A binder for this site on RelE, a translation repressor from Gallibacterium anatis, has to cover aromatic and aliphatic side chains on a largely helical surface while accommodating charged residues of both signs beside them. Burying nonpolar surface generally helps association, whereas taking a charge out of water is costly unless it finds a partner.

Target sequence: MAKFNLNAKNSFKRDAKKNLDLFFTAEWLEVINCLVNRISMPDKYCDHQLKGKLKVFRKCHVRPDLLLVYSVNEKLKQIELIRLASHSDLF

Starting nanobody (VHH) sequence: EVQLVESGGGLVQTGDSLRLSCAASGSLSSDYWMAWFRQAPGKQRELVARVDDDLITKYADFAKVRFTISRDTAKQTVYLQMSSLRPEDTAVYYCAVVDNFIAYWGQGTQVTVSS

Folding the sequences together gives this model.
């Protein structure tokens, strides 16, 4: 079926401006390819669902100290990019 | 669907200048940024310079003094002015654009600097 669309919240766009070099990397391309095609990410990205009230969101490590927070809307076939930040900036 | 065409590479001598150009075809959003990378034989691809949608630039240390990145937004084109070229600048130079957080790459243009 069709690939999922990629959308970004304003919070992600602000975070992205602090990490512009990331978007040229093979790691980012691999993560985005997995998300858009709904493929399981390699284990090194540590992709998992968040707990509790945040369980609609997922988190992965694009780099060891750089986390992507996103959500998947299966009905709209949409990936929402929410945050891109270090652990300390998120928590 | 986005395609990038580099031009301006070639064989030059130490001390020469070159200007690289890269035009992106296709529809881009309003919030894209462009960059030049290079890759010498046997080495990893490395950033030379980038310019974002607010015209903020970043240069690799080796490029800060001798190279200038600029863009013409109306033409969806990025330039790299290289001066005082040295043999160690010999590499394939790649243009890249990030649009909607996805990178697209050109096929590269060879720059060869003879001593």
């Amino acid at each position: 079926m069709a690939k999922f669309n990629l959308n970004a919240k304003n919070s992600f766009k602000r975070d992205a401006k602090k990490n512009l070099d990331l978007f040229f990397t093979a790691e980012w391309l691999e993560v985005i390819n997995c998300l858009v095609n709904r493929i399981s990410m390699p284990d090194k990205y540590c992709d998992h669902q968040l707990k509790g009230k945040l369980k609609v969101f997922r988190k992965c490590h694009v780099r060891p100290d750089l986390l992507l927070v996103y959500s998947v809307n299966e009905k709209l076939k949409q990936i929402e990019l929410i945050r891109l930040a270090s652990h300390s900036d998120l928590f | 669907e986005v395609q990038l065409v580099e031009s301006g590479g070639g064989l030059v001598q130490t001390g020469d200048s070159l200007r690289l150009s890269c035009a992106a075809s296709g529809s881009l959003s309003s919030d894209y940024w462009m960059a030049w990378f290079r890759q010498a034989p046997g080495k990893q691809r490395e950033l030379v310079a980038r310019v974002d949608d607010d015209l903020i630039t970043k240069y690799a240390d080796f490029a800060k003094v001798r190279f200038t990145i600029s863009r013409d937004t109306a033409k969806q084109t990025v330039y790299l002015q290289m001066s005082s070229l040295r043999p160690e600048d010999t590499a394939v130079y790649y243009c890249a654009v990030v649009d909607n957080f996805i990178a697209y790459w050109g096929q590269g243009t060879q720059v060869t600097v003879s001593s």

All structures and binding effects were computed rather than measured, and may be mistaken. Residues are numbered sequentially along each chain, not by an antibody scheme.

In the starting model, binder Phe101 in CDR3 lay among target Ala8, Phe12, Ala16, Phe23 and Trp28 and made a backbone hydrogen bond to that tryptophan. Target Phe24 was surrounded by binder Trp33, Ala35, Phe37, Ala96, Val98, Ala103 and Trp105. In CDR2, Asp52, Asp53 and Asp54 formed salt bridges with target Lys17, while binder Arg50 and Lys58 paired with target Asp21.

The first design, A96Y/F101S, was predicted to be strongly deleterious relative to the start. Both mutations fell in CDR3, putting a large ring where alanine had met target Phe24 and removing the ring that had rested against target Phe12 and Trp28. Crowding or lost nonpolar contact could have been responsible, but the variant could not be placed reliably on the target.

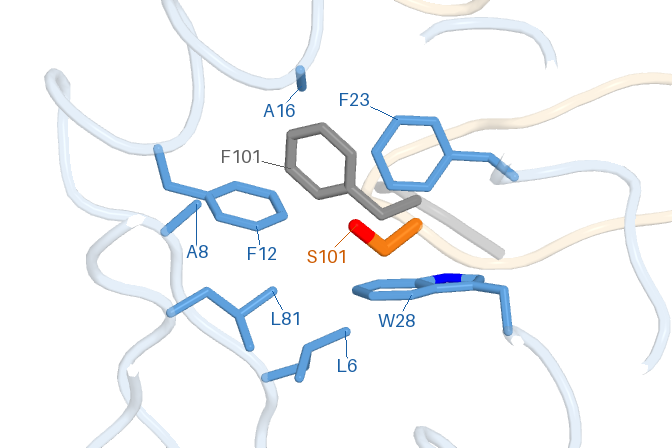
F101S is overlaid on the earlier pose near target Phe12, Phe23 and Trp28, with the old side chain gray, the new one orange and target residues blue. Here and below, any dashes link polar atoms that lie close in one sampled model; the text counts only contacts that most of the models share.

With N100Y in CDR3, predicted binding was greatly reduced. Binder Asn100 had only grazed target Leu6, yet the tyrosine variant had no dependable binding geometry. So slight a contact did not explain the size of the effect.

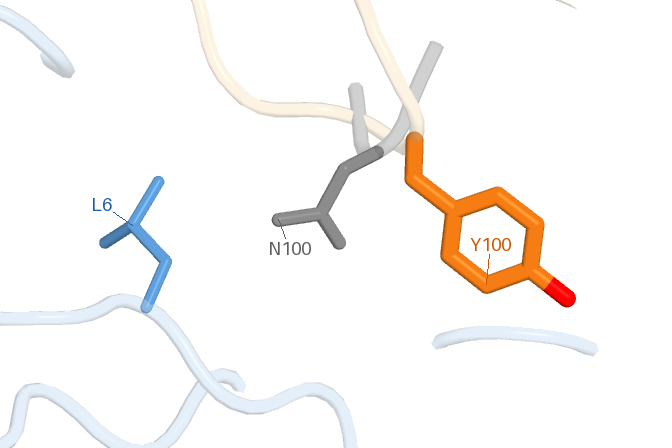
N100Y is shown beside target Leu6.

A35G/F101P was far inferior to the start by the score. It removed the CDR1 methyl group that touched target Phe24 along with the aromatic ring at binder position 101, and no reliable complex emerged. Glycine loosens a backbone, while proline restricts it and lacks an amide hydrogen, so either mutation might also have disturbed the main chain.

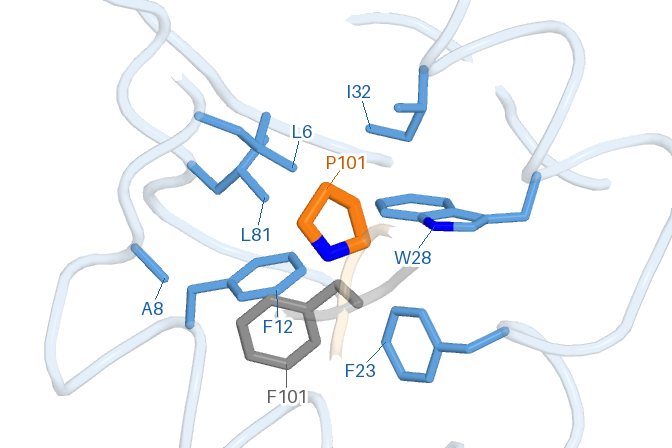
F101P is overlaid on the earlier pose among target Phe12, Phe23 and Trp28.

N100S was computed to be highly unfavorable. The faint contact of the asparagine with target Leu6 again gave way to an uncertain placement of the whole binder. Since a small polar residue fared poorly as well as a large aromatic one, bulk alone was an unlikely cause.

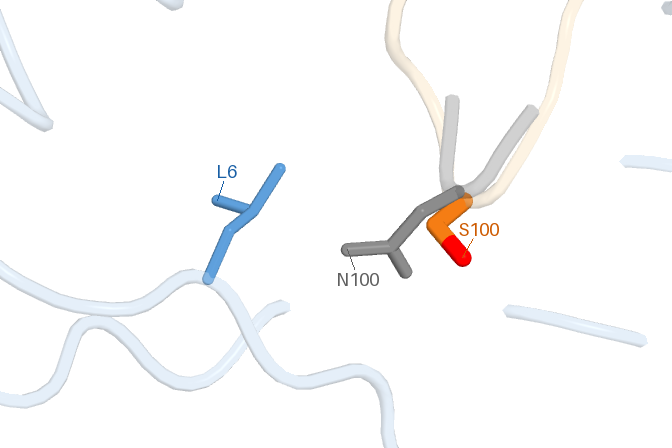
N100S is overlaid on the earlier pose next to target Leu6.

The CDR2 mutation R50S was predicted to be deleterious. Arginine had lain against target Leu20 and paired with target Asp21, whereas serine scarcely reached the leucine and made no salt bridge. Binder Lys58 also lost its bridge to target Asp21. A new contact between binder Trp33 and target Ala16 apparently did not make up for the lost charge pairing.

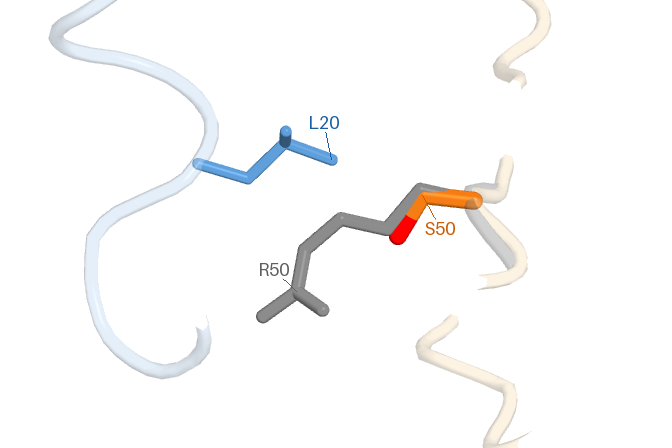
R50S is shown near target Leu20, with the old binder overlaid on the new pose.

For K58H/A96F, predicted binding was sharply reduced. A shorter, mostly neutral histidine replaced a CDR2 partner of target Asp21, and a phenyl ring was added in CDR3 beside target Phe24. The modelled complex was too uncertain to show new contacts, leaving weaker charge pairing and crowding both plausible.

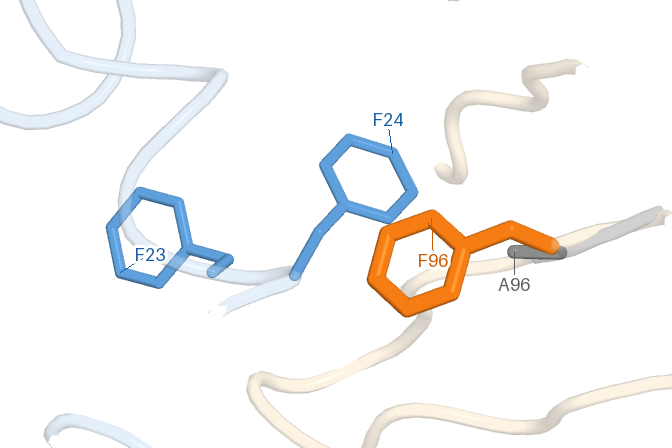
A96F is overlaid on the earlier pose beside target Phe23 and Phe24.

R50K/F101W was computed to be strongly unfavorable, so the starting sequence remained the best design so far. Although positive charge and aromatic character were both conserved, no trustworthy pose was found. Lysine may have fitted target Leu20 and Asp21 less well than arginine, or the indole may have been too large for the space by target Phe12 and Trp28.

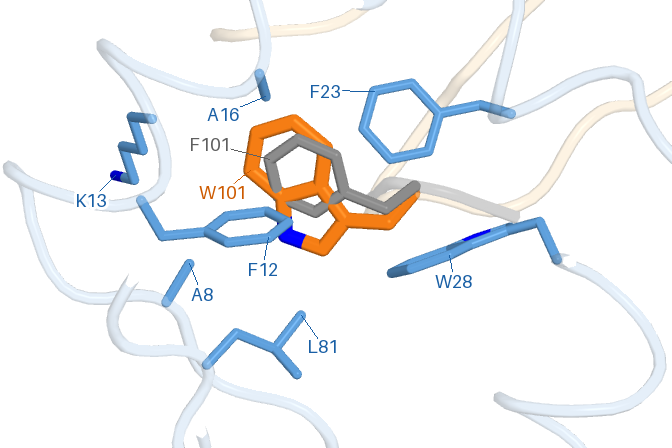
F101W is shown among target Phe12, Ala16, Phe23 and Trp28.

D31G, in CDR1, was superior by the score and was carried forward. Neither the aspartate nor the glycine made a persistent contact with the target, so the interface offered no direct explanation. Greater backbone freedom or the removal of a negative charge may have suited the loop.

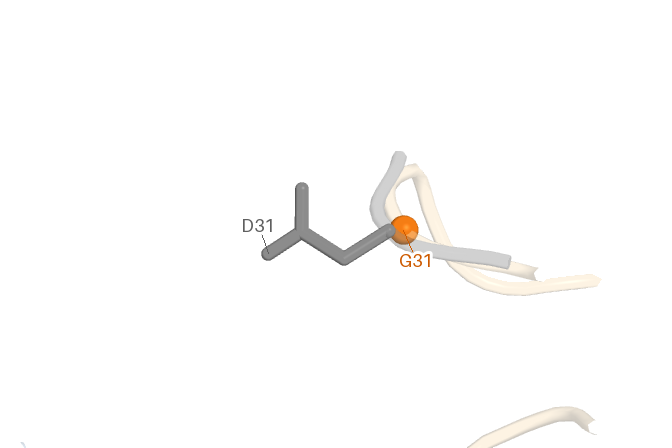
D31G is shown with no target residue close enough to be drawn.

Adding W33L in the same loop improved predicted binding, and this mutation was also kept. In the D31G model, binder Trp33 had touched target Leu20 and Phe23; leucine touched target Leu20 and Phe24 instead, while binder Phe101 lost contact with target Ala16. A smaller, branched hydrocarbon thus seemed sufficient for this nonpolar patch.

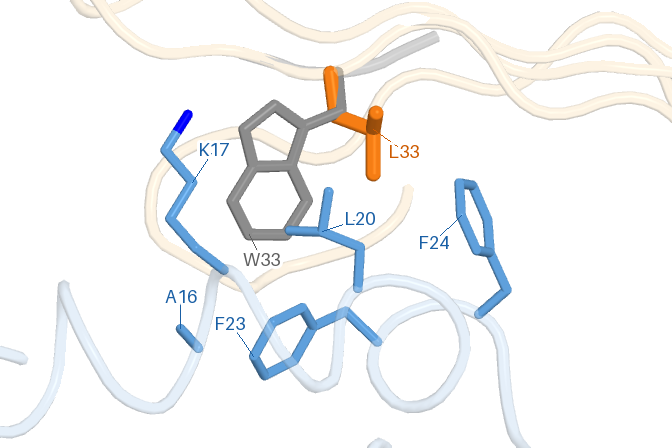
W33L is shown with target Leu20, Phe23 and Phe24.

On the D31G/W33L background, N100L was predicted to be severely deleterious. Leucine did not maintain even the marginal contact of asparagine with target Leu6. Three chemically different replacements had now fared badly, suggesting that binder Asn100 supported the shape of CDR3, as asparagine often does in turns.

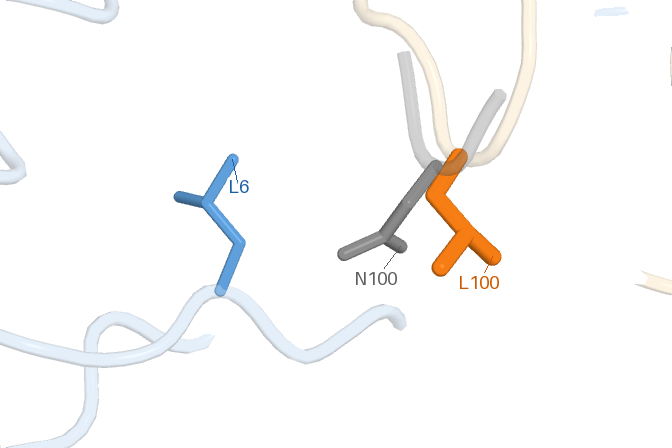
N100L is shown next to target Leu6.

V98A, in CDR3, was inferior by the score. Valine had spanned target Phe23 and Phe24, but alanine reached only the latter. Binder Phe101 and Ala103 gained contacts with target Ala16 and Phe24, respectively, while binder Asp52 lost its salt bridge to target Lys17. The branched side chain probably helped by covering both rings at once.

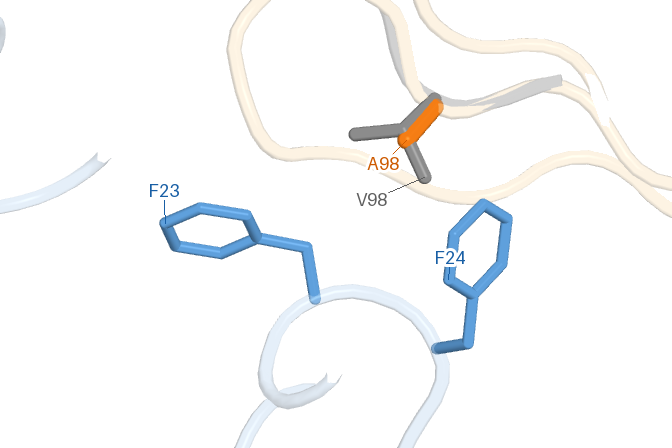
V98A is shown against target Phe23 and Phe24.

S29F/F101Y was computed to be favorable, and both mutations joined D31G/W33L in the best design so far. Binder position 29, in CDR1, had no lasting target contact before or after. Binder Tyr101 retained the contacts with target Ala8, Phe12, Phe23 and Trp28, including the backbone hydrogen bond. The new packing came from binder Tyr32, which now met target Lys17, Leu20 and Phe23. A rearranged CDR1 might explain the gain, but neither mutation could be credited alone.

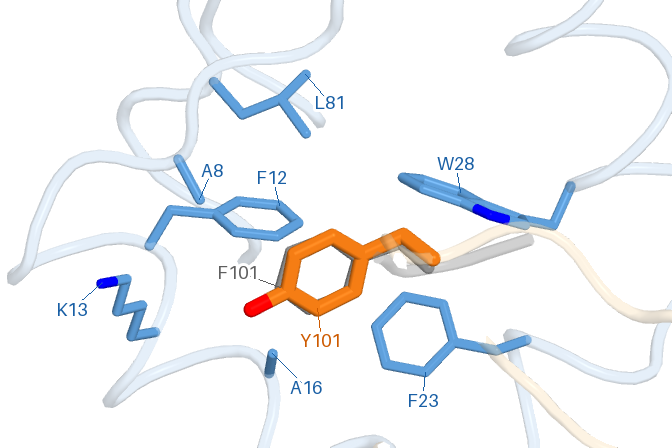
F101Y is shown among target Ala8, Phe12, Phe23 and Trp28.

Against this new background, R50T greatly reduced predicted binding. Threonine only brushed target Phe24, giving up the packing on target Leu20 and the salt bridge to target Asp21. Binder Asp52 also left that leucine, and binder Lys58 left that aspartate. As with serine, a short neutral residue appeared to undo a wider set of CDR2 interactions.

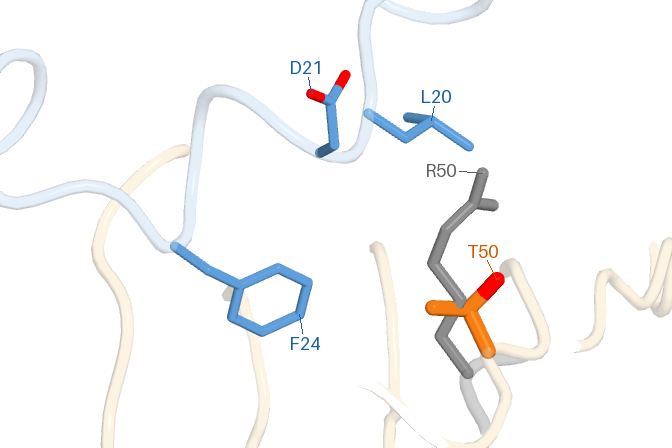
R50T is shown with target Leu20, Asp21 and Phe24.

V98R was far inferior by the score. A long, charged side chain replaced the binder valine that had rested on target Phe23 and Phe24, and the binding geometry became uncertain. Together with the alanine result, this suggested a preference for a nonpolar residue of moderate size.

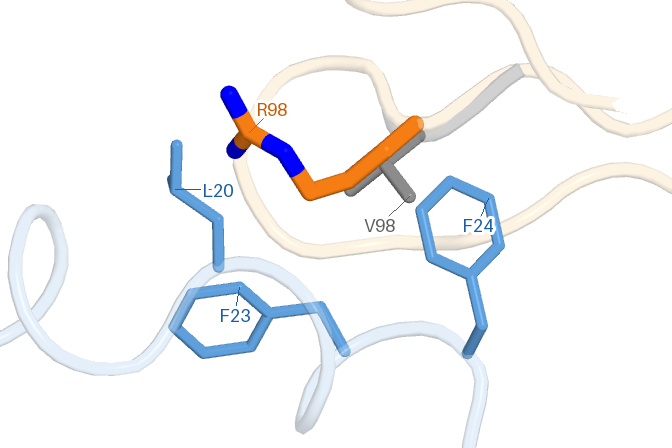
V98R is shown near target Leu20, Phe23 and Phe24.

The CDR2 pair R50K/D54G was predicted to be strongly deleterious. Lysine kept the salt bridge to target Asp21 but not the packing on target Leu20, and glycine gave up the bridge to target Lys17. Binder Asp52 lost its contacts with target Lys17 and Leu20, and binder Lys58 its bridge to target Asp21. Pairing at both target charges was therefore thinned, although the share due to each mutation was unresolved.

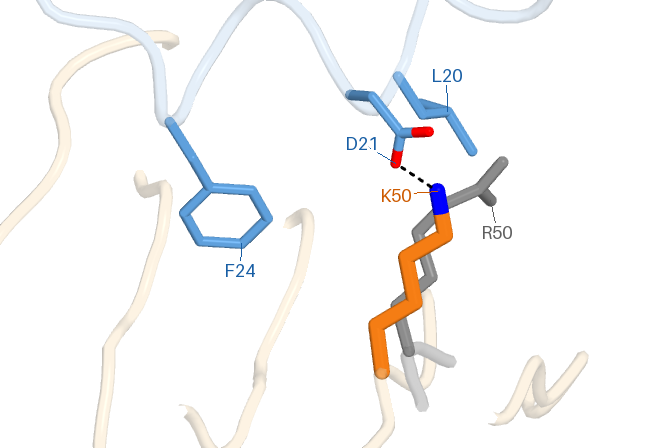
R50K is shown beside target Leu20, Asp21 and Phe24.

N100Y/Y101F was computed to be very unfavorable. Binder Tyr100 touched target Leu6 as lightly as asparagine had, and the restored Phe101 kept its hydrogen bond to target Trp28 but no longer packed against it. Phenylalanine had served in earlier designs, whereas N100Y alone had fared badly, which made the loss of asparagine the likelier cause.

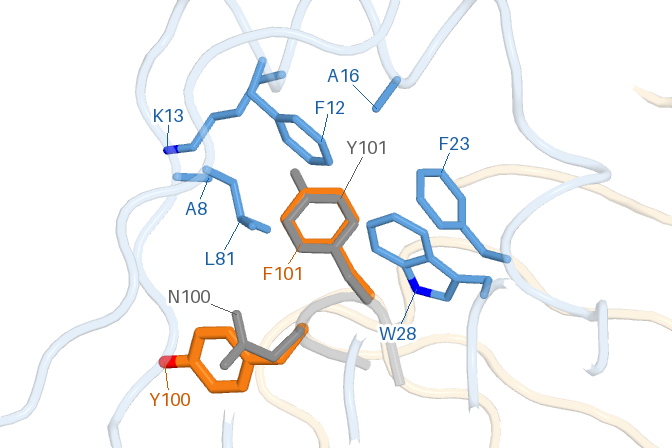
Y101F and N100Y are shown with target Ala8, Phe12, Phe23 and Trp28.

With K58Q/A96L, predicted binding was again much reduced. Neutral glutamine lost the salt bridge to target Asp21. Leucine still contacted target Phe24, but the binder shifted, and its Ala35, Val98 and Trp105 all came away from that ring. Extra bulk at position 96 may have displaced the ring, consistent with the tyrosine and phenylalanine designs, though each of these carried a second mutation.

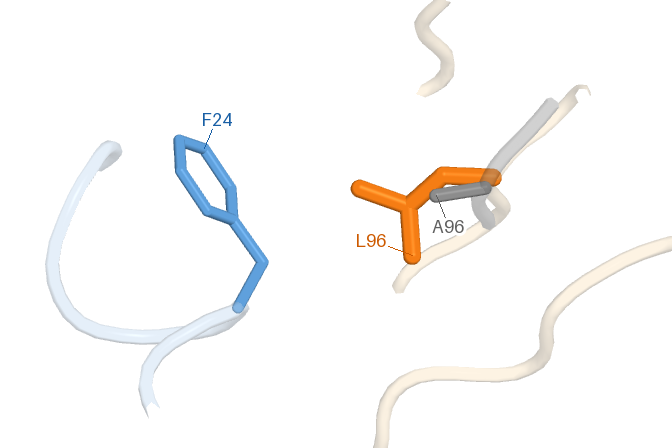
A96L is shown against target Phe24.

The reversion L33W was predicted to be roughly neutral, and leucine was retained. Tryptophan contacted target Leu20, Phe23 and Phe24 and hydrogen-bonded to the backbone of that leucine. Binder Arg50 and Tyr101 also gained packing on target Asp21 and Ala16, respectively, but binder Tyr32 lost its contacts with target Lys17, Leu20 and Phe23. These changes appeared to cancel, suggesting that the earlier advantage of Leu33 depended on the surrounding binder sequence.

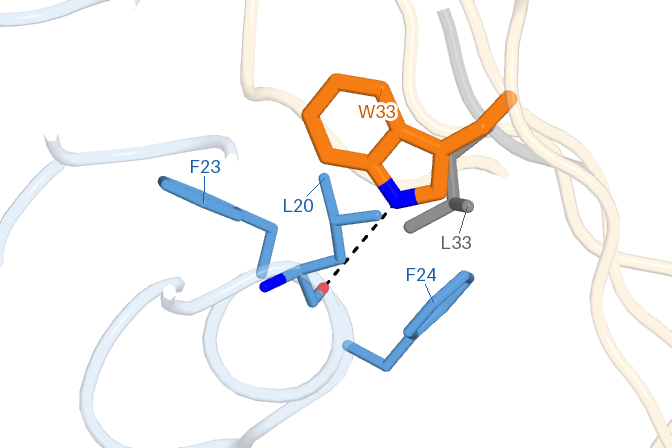
L33W is shown with target Leu20, Phe23 and Phe24.

The best design overall was S29F/D31G/W33L/F101Y, which was far superior to the start by the score and had a confidently modelled interface.

Final sequence: EVQLVESGGGLVQTGDSLRLSCAASGSLFSGYLMAWFRQAPGKQRELVARVDDDLITKYADFAKVRFTISRDTAKQTVYLQMSSLRPEDTAVYYCAVVDNYIAYWGQGTQVTVSS

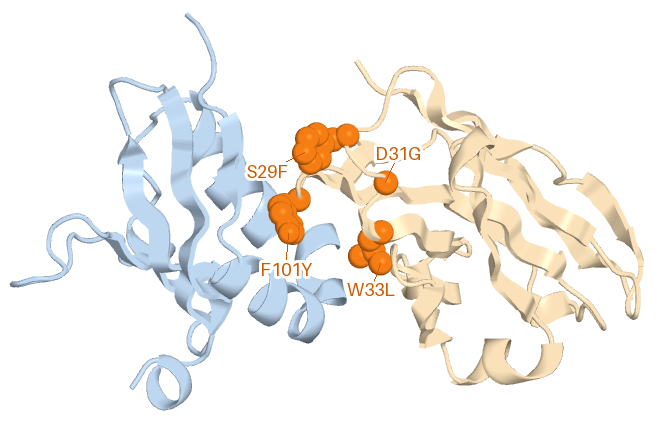
The final complex is shown with the target pale blue, the binder pale orange and the side chains that differ from the start as orange spheres.

Taken together, the predictions favored a binder with closely fitted nonpolar contacts and partners for both target charges. At binder position 101 they favored a single aromatic ring, tyrosine or phenylalanine, set among target Ala8, Phe12, Phe23 and Trp28 with the backbone hydrogen bond intact. Target Phe24 was best enclosed by small binder residues at 35 and 96, framework Phe37 and Trp105, and a valine at 98 that also reached target Phe23. In CDR1, leucine or tryptophan at 33 covered target Leu20, and glycine was preferred to aspartate at 31. In CDR2, the favored arrangement placed aspartates at 52 to 54 around target Lys17, with binder Arg50 and Lys58 at target Asp21.

Single mutations argued most directly against replacing binder Asn100 despite its slight contact, exchanging Arg50 for a short neutral residue, or making Val98 smaller or positively charged. Paired mutations, with less certainty, argued against bulk at binder position 96, glycine at 35, loss of charge at 54 or 58, and serine, proline or tryptophan at 101.